Interviewer: The target is RNA polymerase subunit sigma-24 from Candidatus Schekmanbacteria, possibly one domain of it, and the binder is a 70-residue miniprotein.
Target sequence: MLVQRSKDGDIKAFEKLFLKYQSKVYNFTLRMVQNREDAEELTQESFAKAYVSIRRLRENDAFKGWLMRIAINTIRDKLKSGREDKWSYSGIKTDSDEDTRQNQIPDSSWNGEKEVLDKELKKITIDALSSLTSIHREVILLHHFESLRVEEIAKILQLSEGTVKSRLARGREALVKKLKPYLK
Starting binder sequence: MLTEEDIENFIEYLVKNIKKGKVLKEEEFEKEIKEFYKKRGGKATKLDIKIFKLIYYFLKSDNFEELFDL

Folding the sequences together gives this model.
């Protein structure tokens, strides 16, 4: 099995795991950070960390959840740096500022529900997701985009299932509130 | 033209039906949206329909692992 062979040092086995999961990690990361270059960098960093750490994975069947935990921690470290930038954001409000809302537009194609998704929703979806706090955004992405069950999300995030359910409820409520003004 | 109250009431109606296990197929849901607008003297745009479908997707994802037999 690819996971066990990777734990035994088989780099070709790990390369196959990379090919299998690369798009999933990238799309999740892109929806979290909303910047293509950052998402590419964080995805590569996540897999580098996974390669170094795969021997620590206790259950081979838990590889996907374990990989997503690494990705989430990698993203959180990046967002922590961004929060410090926000705290010194006096330059963000300068009148000479060009439109800084340019275009860290994630690819918002919804891989699991194609009939509901199309290009016309791209900006609306980006705007709605960006309005969530990161703790709500991550549970929304894991549950609704990655199709993970509440139990799995709780393990990945090291939270109670009750906390995951509460965050999902709050995240969905916030998304619906953000989407309603587009209805005419 | 819809009021904010009209939209809120329709969403509450959708949530109530989802909780009862009444989950509509895409074509049935689209018909419901069109009737909702028609009763209020309006016509749903393509964007209105797509946004309602997105809202419905978020609302229904948790409630249905079944006919609720796990």
């Amino acid at each position: 099995m690819l996971v066990q062979r990777s734990k035994d040092g088989d780099i070709k086995a790990f390369e196959k795991l990379f090919l299998k999961y690369q798009s999933k990690v990238y799309n999740f990361t892109l929806r979290m950070v909303q910047n293509r270059e950052d998402a590419e960098e964080l995805t590569q960093e996540s897999f580098a960390k996974a390669y170094v750490s795969i021997r620590r994975l206790r259950e081979n069947d838990a590889f996907k959840g374990w990989l997503m935990r690494i990705a989430i921690n990698t993203i959180r470290d990046k967002l922590k740096s961004g929060r410090e930038d926000k705290w010194s954001y006096s330059g963000i409000k300068t009148d000479s500022d060009e439109d800084t809302r340019q275009n860290q537009i994630p690819d918002s194609s919804w891989n699991g529900e194609k009939e509901v998704l199309d290009k016309e929703l791209k900006k609306i979806t980006i705007d709605a997701l960006s309005s969530l706090t990161s703790i709500h955004r991550e549970v929304i992405l894991l549950h609704h985009f990655e199709s993970l069950r509440v139990e799995e999300i709780a393990k990945i995030l090291q939270l109670s299932e009750g906390t995951v359910k509460s965050r999902l409820a709050r995240g969905r409520e916030a998304l619906v509130k953000k989407l309603k003004p587009y209805l005419k | 033209m819809l009021t904010e109250e009209d939209i809120e009431n329709f969403i509450e109606y959708l949530v109530k039906n989802i909780k009862k296990g009444k989950v509509l197929k895409e074509e049935e849901f689209e018909k419901e949206i069109k009737e909702f607008y028609k009763k209020r003297g309006g016509k749903a745009t393509k964007l209105d329909i797509k946004i309602f479908k997105l809202i419905y997707y978020f609302l229904k994802s948790d409630n249905f692992e079944e006919l609720f037999d796990l």

Designer: Everything I say about structure or effect comes from a structure prediction model and how it scores the interface; no experiment has confirmed any of it.

Interviewer: Take I to A at position 51. In the parent sequence, I51 sits in the binder's helix 3 and packs on the target's I124, L179, Y182 and L183. I'm worried this substitution might wreck binding. Should I be?

Designer: Yes, binding is predicted to worsen, and by a large margin, so the parent sequence stays as it is. The model no longer settles on a pose it trusts, which leaves no new contacts to read. A likely reason is size: alanine has too little greasy side chain to cover what isoleucine covered.

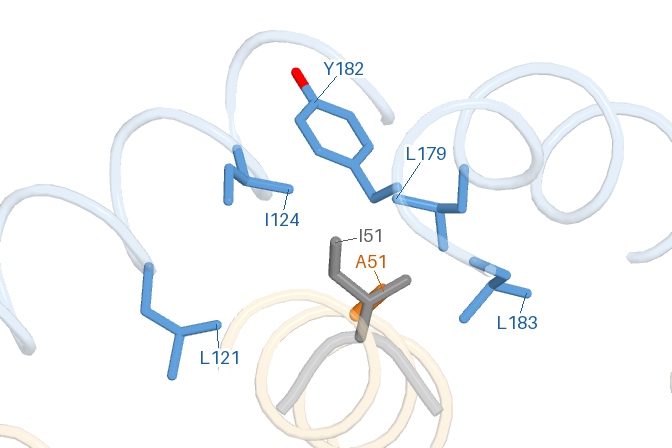
I51A on the binder, old and new side chains overlaid, with target residues L121, I124, L179, Y182 and L183. Dashes in these pictures mark polar contacts in a single prediction; some don't hold up in repeat predictions, and the text doesn't count them.

Interviewer: Now I to L at position 55, also in helix 3. I55 packs on the target's V176 and L179. Will the target be bound less tightly after this substitution?

Designer: Yes, less tightly, according to the prediction, and the parent sequence is unchanged. L55 still packs on V176 and L179, so the contacts don't explain the drop. The two side chains are equally greasy and differ only in shape, which may matter here.

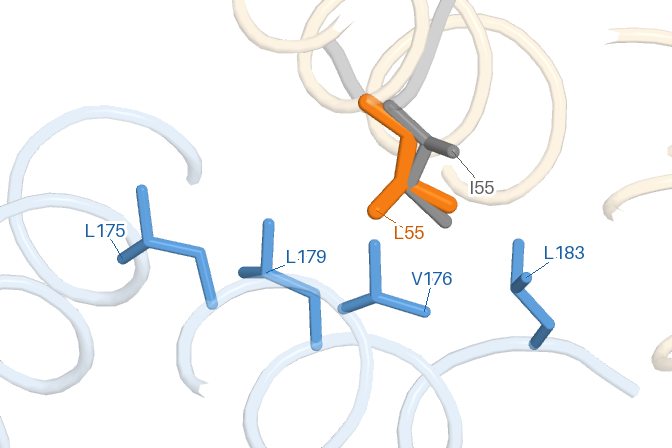
I55L on the binder, with target residues L175, V176, L179 and L183.

Interviewer: The next variant combines three substitutions: E to D at position 4 in helix 1, G to R at position 42 in a loop, and D to N at position 48 in helix 3. E4 and G42 have no steady contact with the target, while the side chain of D48 hydrogen-bonds to the backbone of the target's K184. Suppose all three were present. Would this binder become a poorer binder of the target?

Designer: No, a better one, by prediction. All three substitutions are carried forward into a new parent sequence. D4 now forms a salt bridge with the target's K184, R42 only grazes that lysine, and the N48 side chain hydrogen-bonds to the backbone of Y182 instead. Elsewhere, the binder's I7 gains packing on K184 and Y37 hydrogen-bonds to the backbone of L183, while F58 loses its packing on L179. An acid paired with a lysine is a plausible contributor, but the three changes came together, so none can be given the credit.

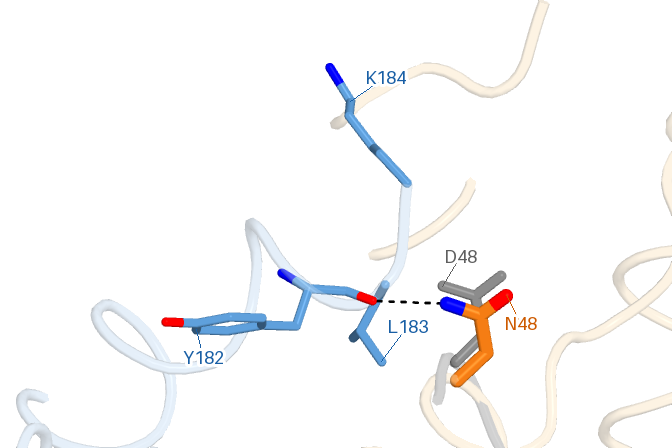
D48N on the binder, with target residues Y182, L183 and K184.

Interviewer: Back to position 55, this time I to A, together with D to T at position 62 in a loop. In the current parent sequence I55 packs on the target's L179 and L183, and D62 lightly touches H143 and V150. Would ordering this pair give me a better binder than I have now?

Designer: No, a worse binder is predicted, and neither substitution is kept. A55 makes only slight contact with V176 and L179, and T62 makes equally slight contact with H143 and R172. The smaller greasy side chain at 55 probably hurts, though this variant can't separate it from the change at 62.

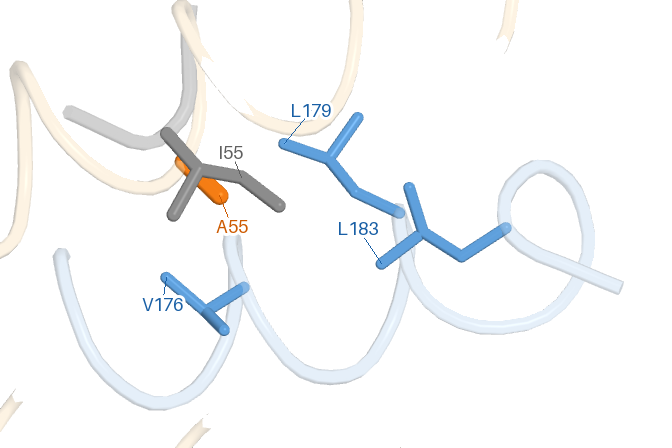
I55A on the binder, with target residues V176, L179 and L183.

Interviewer: What's the binding verdict on L to I at position 2? L2 is in the loop at the start of the binder and packs on the target's K184.

Designer: Indifferent: no real change is predicted, and L2 stays in the parent sequence. I2 also packs on K184, and the binder's L54 picks up packing on the target's W110. Leucine and isoleucine are close in size and greasiness, which probably makes them interchangeable at this spot.

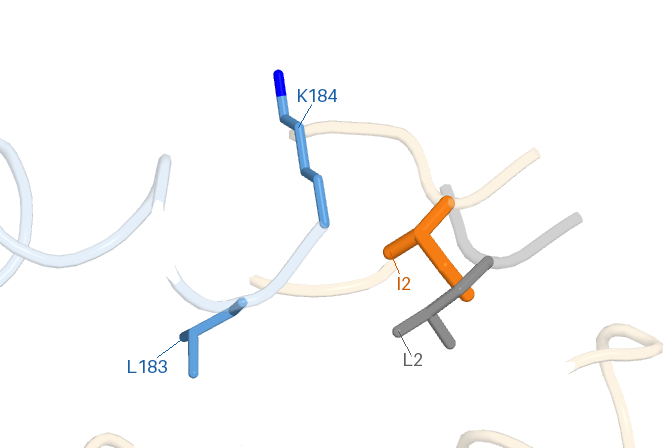
L2I on the binder, with target residues L183 and K184.

Interviewer: Here is a pair: Y to R at position 37 in helix 2 and L to F at position 54 in helix 3. The Y37 side chain hydrogen-bonds to the backbone of the target's L183 and packs on that residue too. L54 packs on T125 and L179. I'm worried this might wreck binding. Should I be?

Designer: Yes, binding is predicted to worsen greatly, and the parent sequence keeps Y37 and L54. The model offers no pose firm enough to show what R37 or F54 would touch. One possible factor is that arginine brings positive charge close to the target's K184, but the pair was tried together, so the blame can't be assigned.

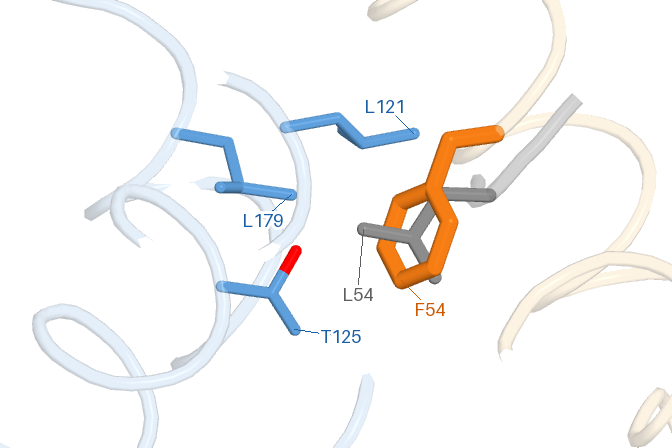
L54F on the binder, with target residues L121, T125 and L179.

Interviewer: Another pair, both in loops: D to E at position 62 and L to H at position 67. D62 lightly touches the target's H143 and V150, and L67 packs on R172. Will the target be bound less tightly?

Designer: No, more tightly, the model predicts. Both substitutions join the parent sequence. At position 62 the binder's backbone now hydrogen-bonds to the target's H144, while H67 has no steady target contact. That new hydrogen bond may help, but the contacts give no clear account of the gain, and the two changes can't be told apart.

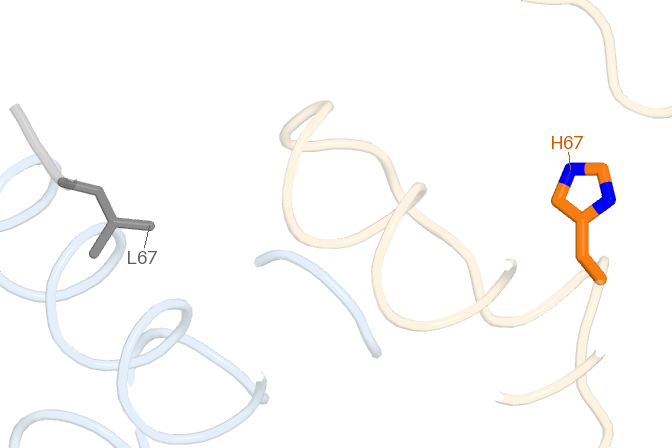
L67H on the binder, with the old binder laid onto the new pose and no target residue close enough to draw.

Interviewer: Suppose I to V at position 11 and L to F at position 47 were both present. I11, in helix 1, packs on the target's K180. L47, in helix 3, packs on L117 and I124. Would this binder become a poorer binder of the target?

Designer: Yes, a poorer one is predicted, and both substitutions are dropped. V11 still packs on K180. F47 packs on E120, I124 and Y182, but no longer on L117. The binder's I7 gains K180 and L59 gains V176, while K46 loses L117 and I51 loses L179. The bulkier phenylalanine may disturb its neighbors, though I11V was also present.

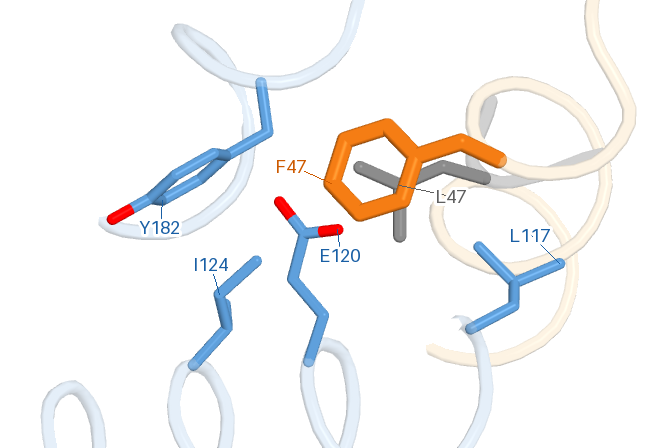
L47F on the binder, with target residues L117, E120, I124 and Y182.

Interviewer: Would ordering D to N at position 4 plus I to A at position 7 give me a better binder than I have now? Both are in helix 1. D4 holds a salt bridge with the target's K184, and I7 packs on L183 and K184.

Designer: No, a worse binder by prediction, so D4 and I7 remain. N4 still hydrogen-bonds to K184, but the charge pairing is gone, and A7 has only a faint contact with L183. Lost charge and lost greasy surface are both reasonable suspects, and this variant doesn't say which matters more.

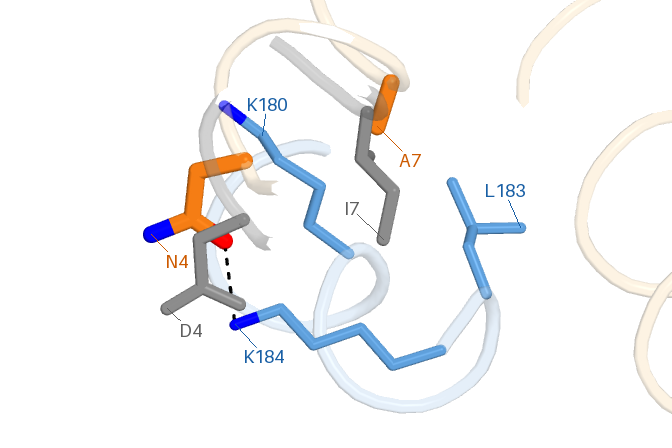
I7A and D4N on the binder, with target residues K180, L183 and K184.

Interviewer: What's the binding verdict on Y to L at position 57? Y57 is in helix 3, and in the current parent sequence it has just a light contact with the target's H144.

Designer: Indifferent: no real change in predicted binding, and Y57 stays. L57 touches H144 just as lightly. Elsewhere, the binder's L59 packs on V176, and the N63 side chain hydrogen-bonds to the backbone of H144. The tyrosine was doing little against the target, so there was probably little to lose.

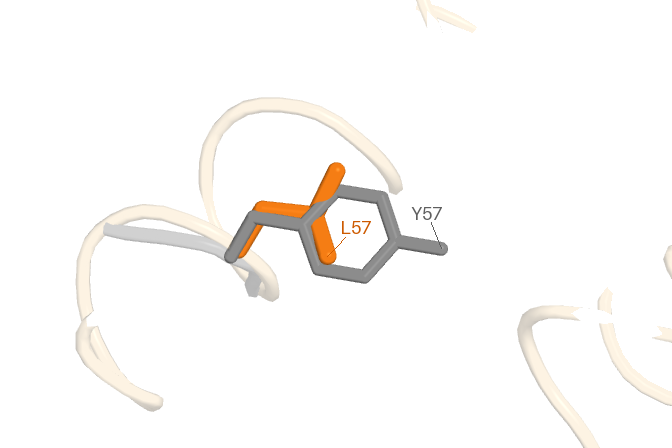
Y57L on the binder, with no target residue close enough to draw.

Interviewer: Three together: I to V at position 7, Y to R at position 37 and I to L at position 51. I7 packs on the target's L183 and K184. The Y37 side chain hydrogen-bonds to the backbone of L183. I51 packs on L121, I124, L179, Y182 and L183. I'm worried this might wreck binding. Should I be?

Designer: Yes, binding is predicted to worsen by a wide margin, and none of the three is kept. V7 packs on K180, L183 and K184, and R37 keeps the hydrogen bond to the L183 backbone. L51 holds L121, I124 and Y182 but loses L179 and L183, and the binder's L54 loses L179 as well. N63 gains packing on H144, and E65 gains a salt bridge with K24. The thinner greasy contact around L179 may be part of the cause, but the variant isolates no single culprit.

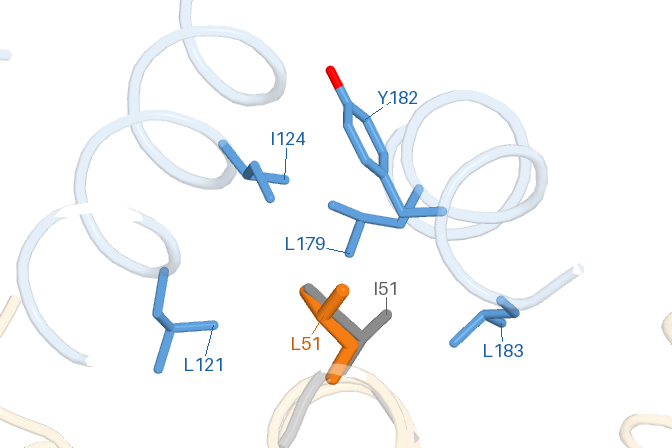
I51L on the binder, with target residues L121, I124, L179, Y182 and L183.

Interviewer: Next, R to P at position 42, K to E at position 46 and F to T at position 64. R42, in a loop, grazes the target's K184. K46, in helix 3, packs on L117. F64, in a loop, packs on H144 and F145. Will the target be bound less tightly?

Designer: No, about equally tightly, as predicted, and the parent sequence is unchanged. P42 and T64 have no steady target contact, while E46 still packs on L117. The whole pose shifts. The binder's Y57 hydrogen-bonds to H144, S61 packs on R172 and E62 packs on A169, but F58 and S61 each lose a hydrogen bond to R172. Those gains may offset the losses, which leaves the individual effects hidden.

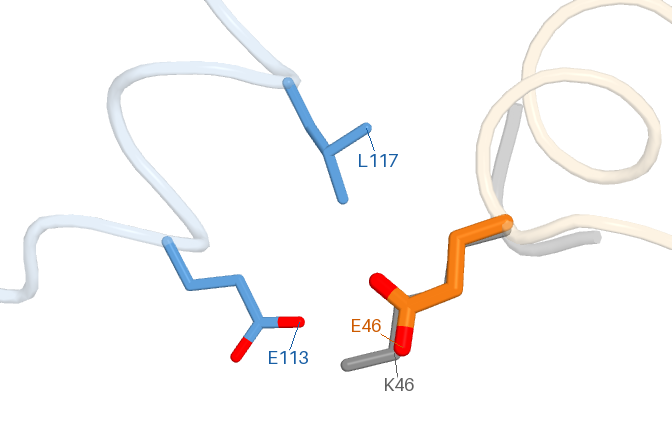
K46E on the binder, with target residues E113 and L117.

Interviewer: Suppose L to F at position 54 came with L to Q at position 70. L54 packs on the target's L179. L70, at the binder's very end, packs on K122, T125 and F145, and its backbone hydrogen-bonds to R31. Would this binder become a poorer binder of the target?

Designer: Yes, a poorer one, in the model's prediction, and both leucines stay. F54 packs on T125, L175 and L179, yet Q70 has no steady contact at all. The binder's I7 gains K180 and F58 gains I140, while I11 loses K180, L47 loses L117, and the F58 backbone loses its hydrogen bond to R172. Polar glutamine may suit that greasy patch less well than leucine, though F54 could also be at fault.

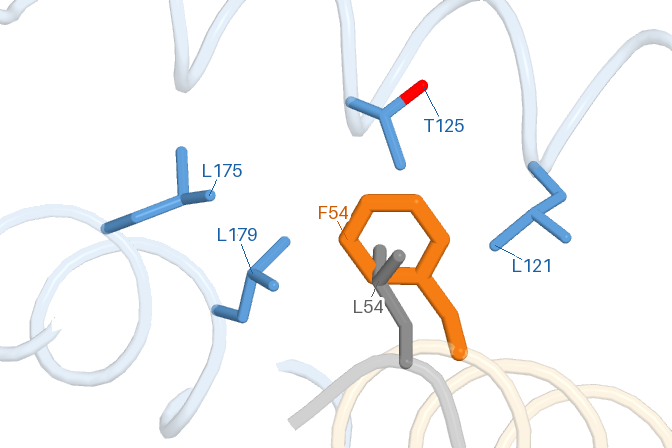
L54F on the binder, with target residues L121, T125, L175 and L179.

Interviewer: Would ordering F to V at position 64 give me a better binder than I have now? F64 packs on the target's H144 and F145.

Designer: Yes, a better binder is predicted, and V64 enters the parent sequence. It still packs on F145, and its backbone now hydrogen-bonds with the backbone of H144. Next door, the N63 side chain hydrogen-bonds to the backbones of H144 and F145, and N63 packs on H144. This substitution was tried alone, so the gain belongs to it. The smaller side chain may let the loop settle against the target.

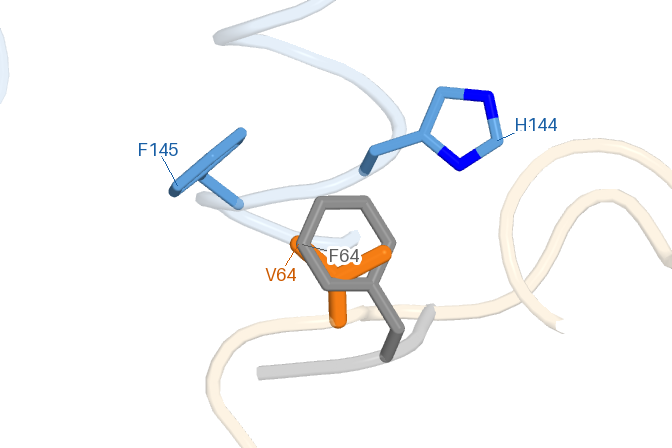
F64V on the binder, with target residues H144 and F145.

Interviewer: What's the binding verdict on R to Y at position 42, I to V at position 51 and F to L at position 58, all together? R42 grazes the target's K184. I51 packs on L121, I124, L179, Y182 and L183. F58, in helix 3, packs on H144, F145 and L175, and its backbone hydrogen-bonds to R172.

Designer: Indifferent: no real change is predicted, and the parent sequence stands. Y42 has no steady contact. V51 keeps L179, Y182 and L183 but gives up L121 and I124. L58 keeps H144 and L175 but loses F145 and the R172 hydrogen bond. M1 replaces L2 in packing on K184, I55 gains L183, and V64 gains H144. Valine is still greasy enough to hold part of the patch, which may be why the trio breaks even.

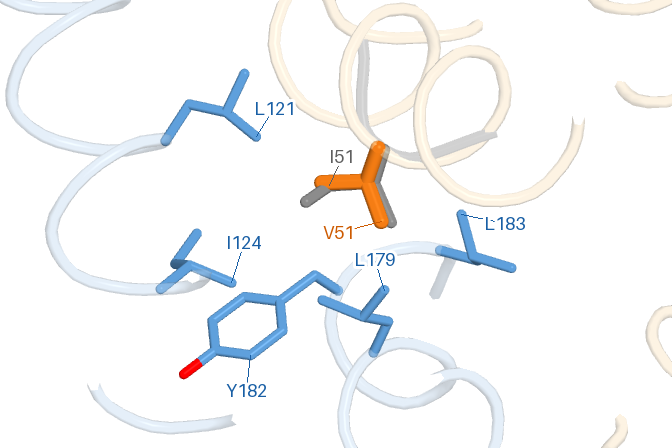
I51V on the binder, with target residues L121, I124, L179, Y182 and L183.

Interviewer: I'm worried K to R at position 19 might wreck binding. Should I be? K19 is in helix 1 and has no steady contact with the target.

Designer: No, it seems to leave predicted binding alone, and K19 is retained. R19 has no steady contact either. The substitution keeps the positive charge and sits away from the interface, so a flat result makes sense.

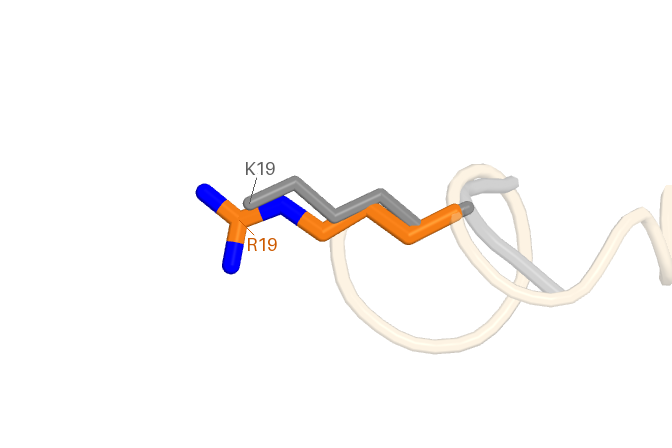
K19R on the binder, with no target residue close enough to draw.

Interviewer: And K to V at position 50, F to M at position 52 and F to I at position 68? K50, in helix 3, packs on the target's L117 and L121 and forms a salt bridge with D118. F52, in the same helix, packs on L183. F68, in a loop, packs on L121. Will the target be bound less tightly?

Designer: No, the prediction is for equally tight binding, and none of the three is adopted. V50 packs on L121 but loses the salt bridge, M52 still packs on L183, and I68 makes only passing contact with L121. The binder's I55 gains L183, F58 gains L179, and D69 gains a salt bridge with K114. I51 loses L121, and N63 loses its hydrogen bond to the H144 backbone. The new salt bridge may compensate for the old one.

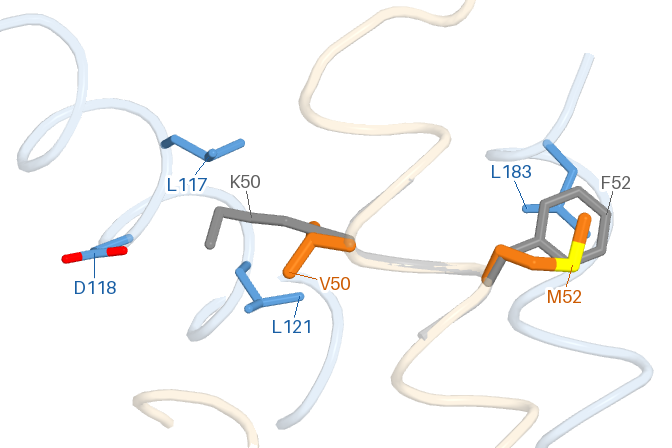
K50V and F52M on the binder, with target residues L117, D118, L121 and L183.

Interviewer: So which sequence comes out on top?

Designer: The parent sequence as it stood after F64V, which also carries E4D, G42R, D48N, D62E and L67H. Its predicted binding is far better than the starting design's, and the model is confident in the interface.
Final binder sequence: MLTDEDIENFIEYLVKNIKKGKVLKEEEFEKEIKEFYKKRGRKATKLNIKIFKLIYYFLKSENVEEHFDL

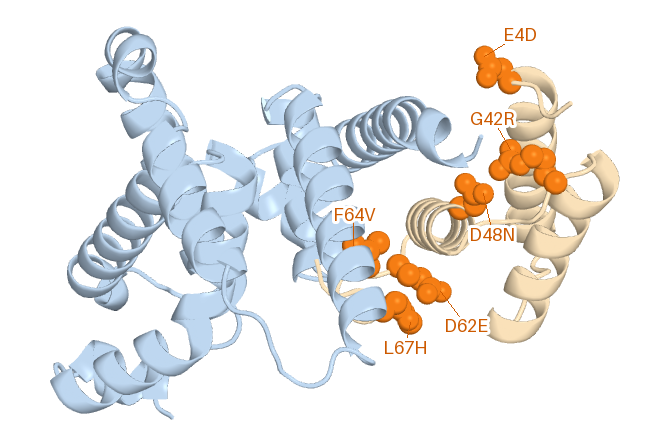
The whole final complex, with the target in pale blue, the binder in pale orange and the side chains that differ from the start as orange spheres.

Interviewer: What does this target want from a binder?

Designer: Above all, the predictions favor a greasy face on helix 3. I51 is central, reaching the target's L121, I124, L179, Y182 and L183. Alanine there is strongly disfavored, and leucine appeared in a variant that fell far, while valine broke even in company. At 55, isoleucine is preferred to leucine, and alanine also did worse alongside another change. L47 and L54 are best left as leucines: phenylalanine at either came only in variants that lost ground, always with a partner.

The target's K180 and K184 favor acids and greasy side chains from helix 1. E8 and D4 supply the charge and I7 the packing, though the evidence at 4 and 7 comes from combined changes. Y37 looks worth keeping, since both variants with arginine there did far worse, again in company.

In the closing loop, small, greasy V64 is favored over phenylalanine beside H144 and F145, with N63 bonding to the backbone of both. L70 appears to want to stay greasy. Positions 2, 19 and 57 tolerate the single swaps tried. K50 pairs with the target's D118, but losing that pairing was tolerated in a combined variant, so I would call it useful rather than essential. The things to avoid are shrinking the helix 3 contacts, adding bulk among them, and placing positive charge at position 37.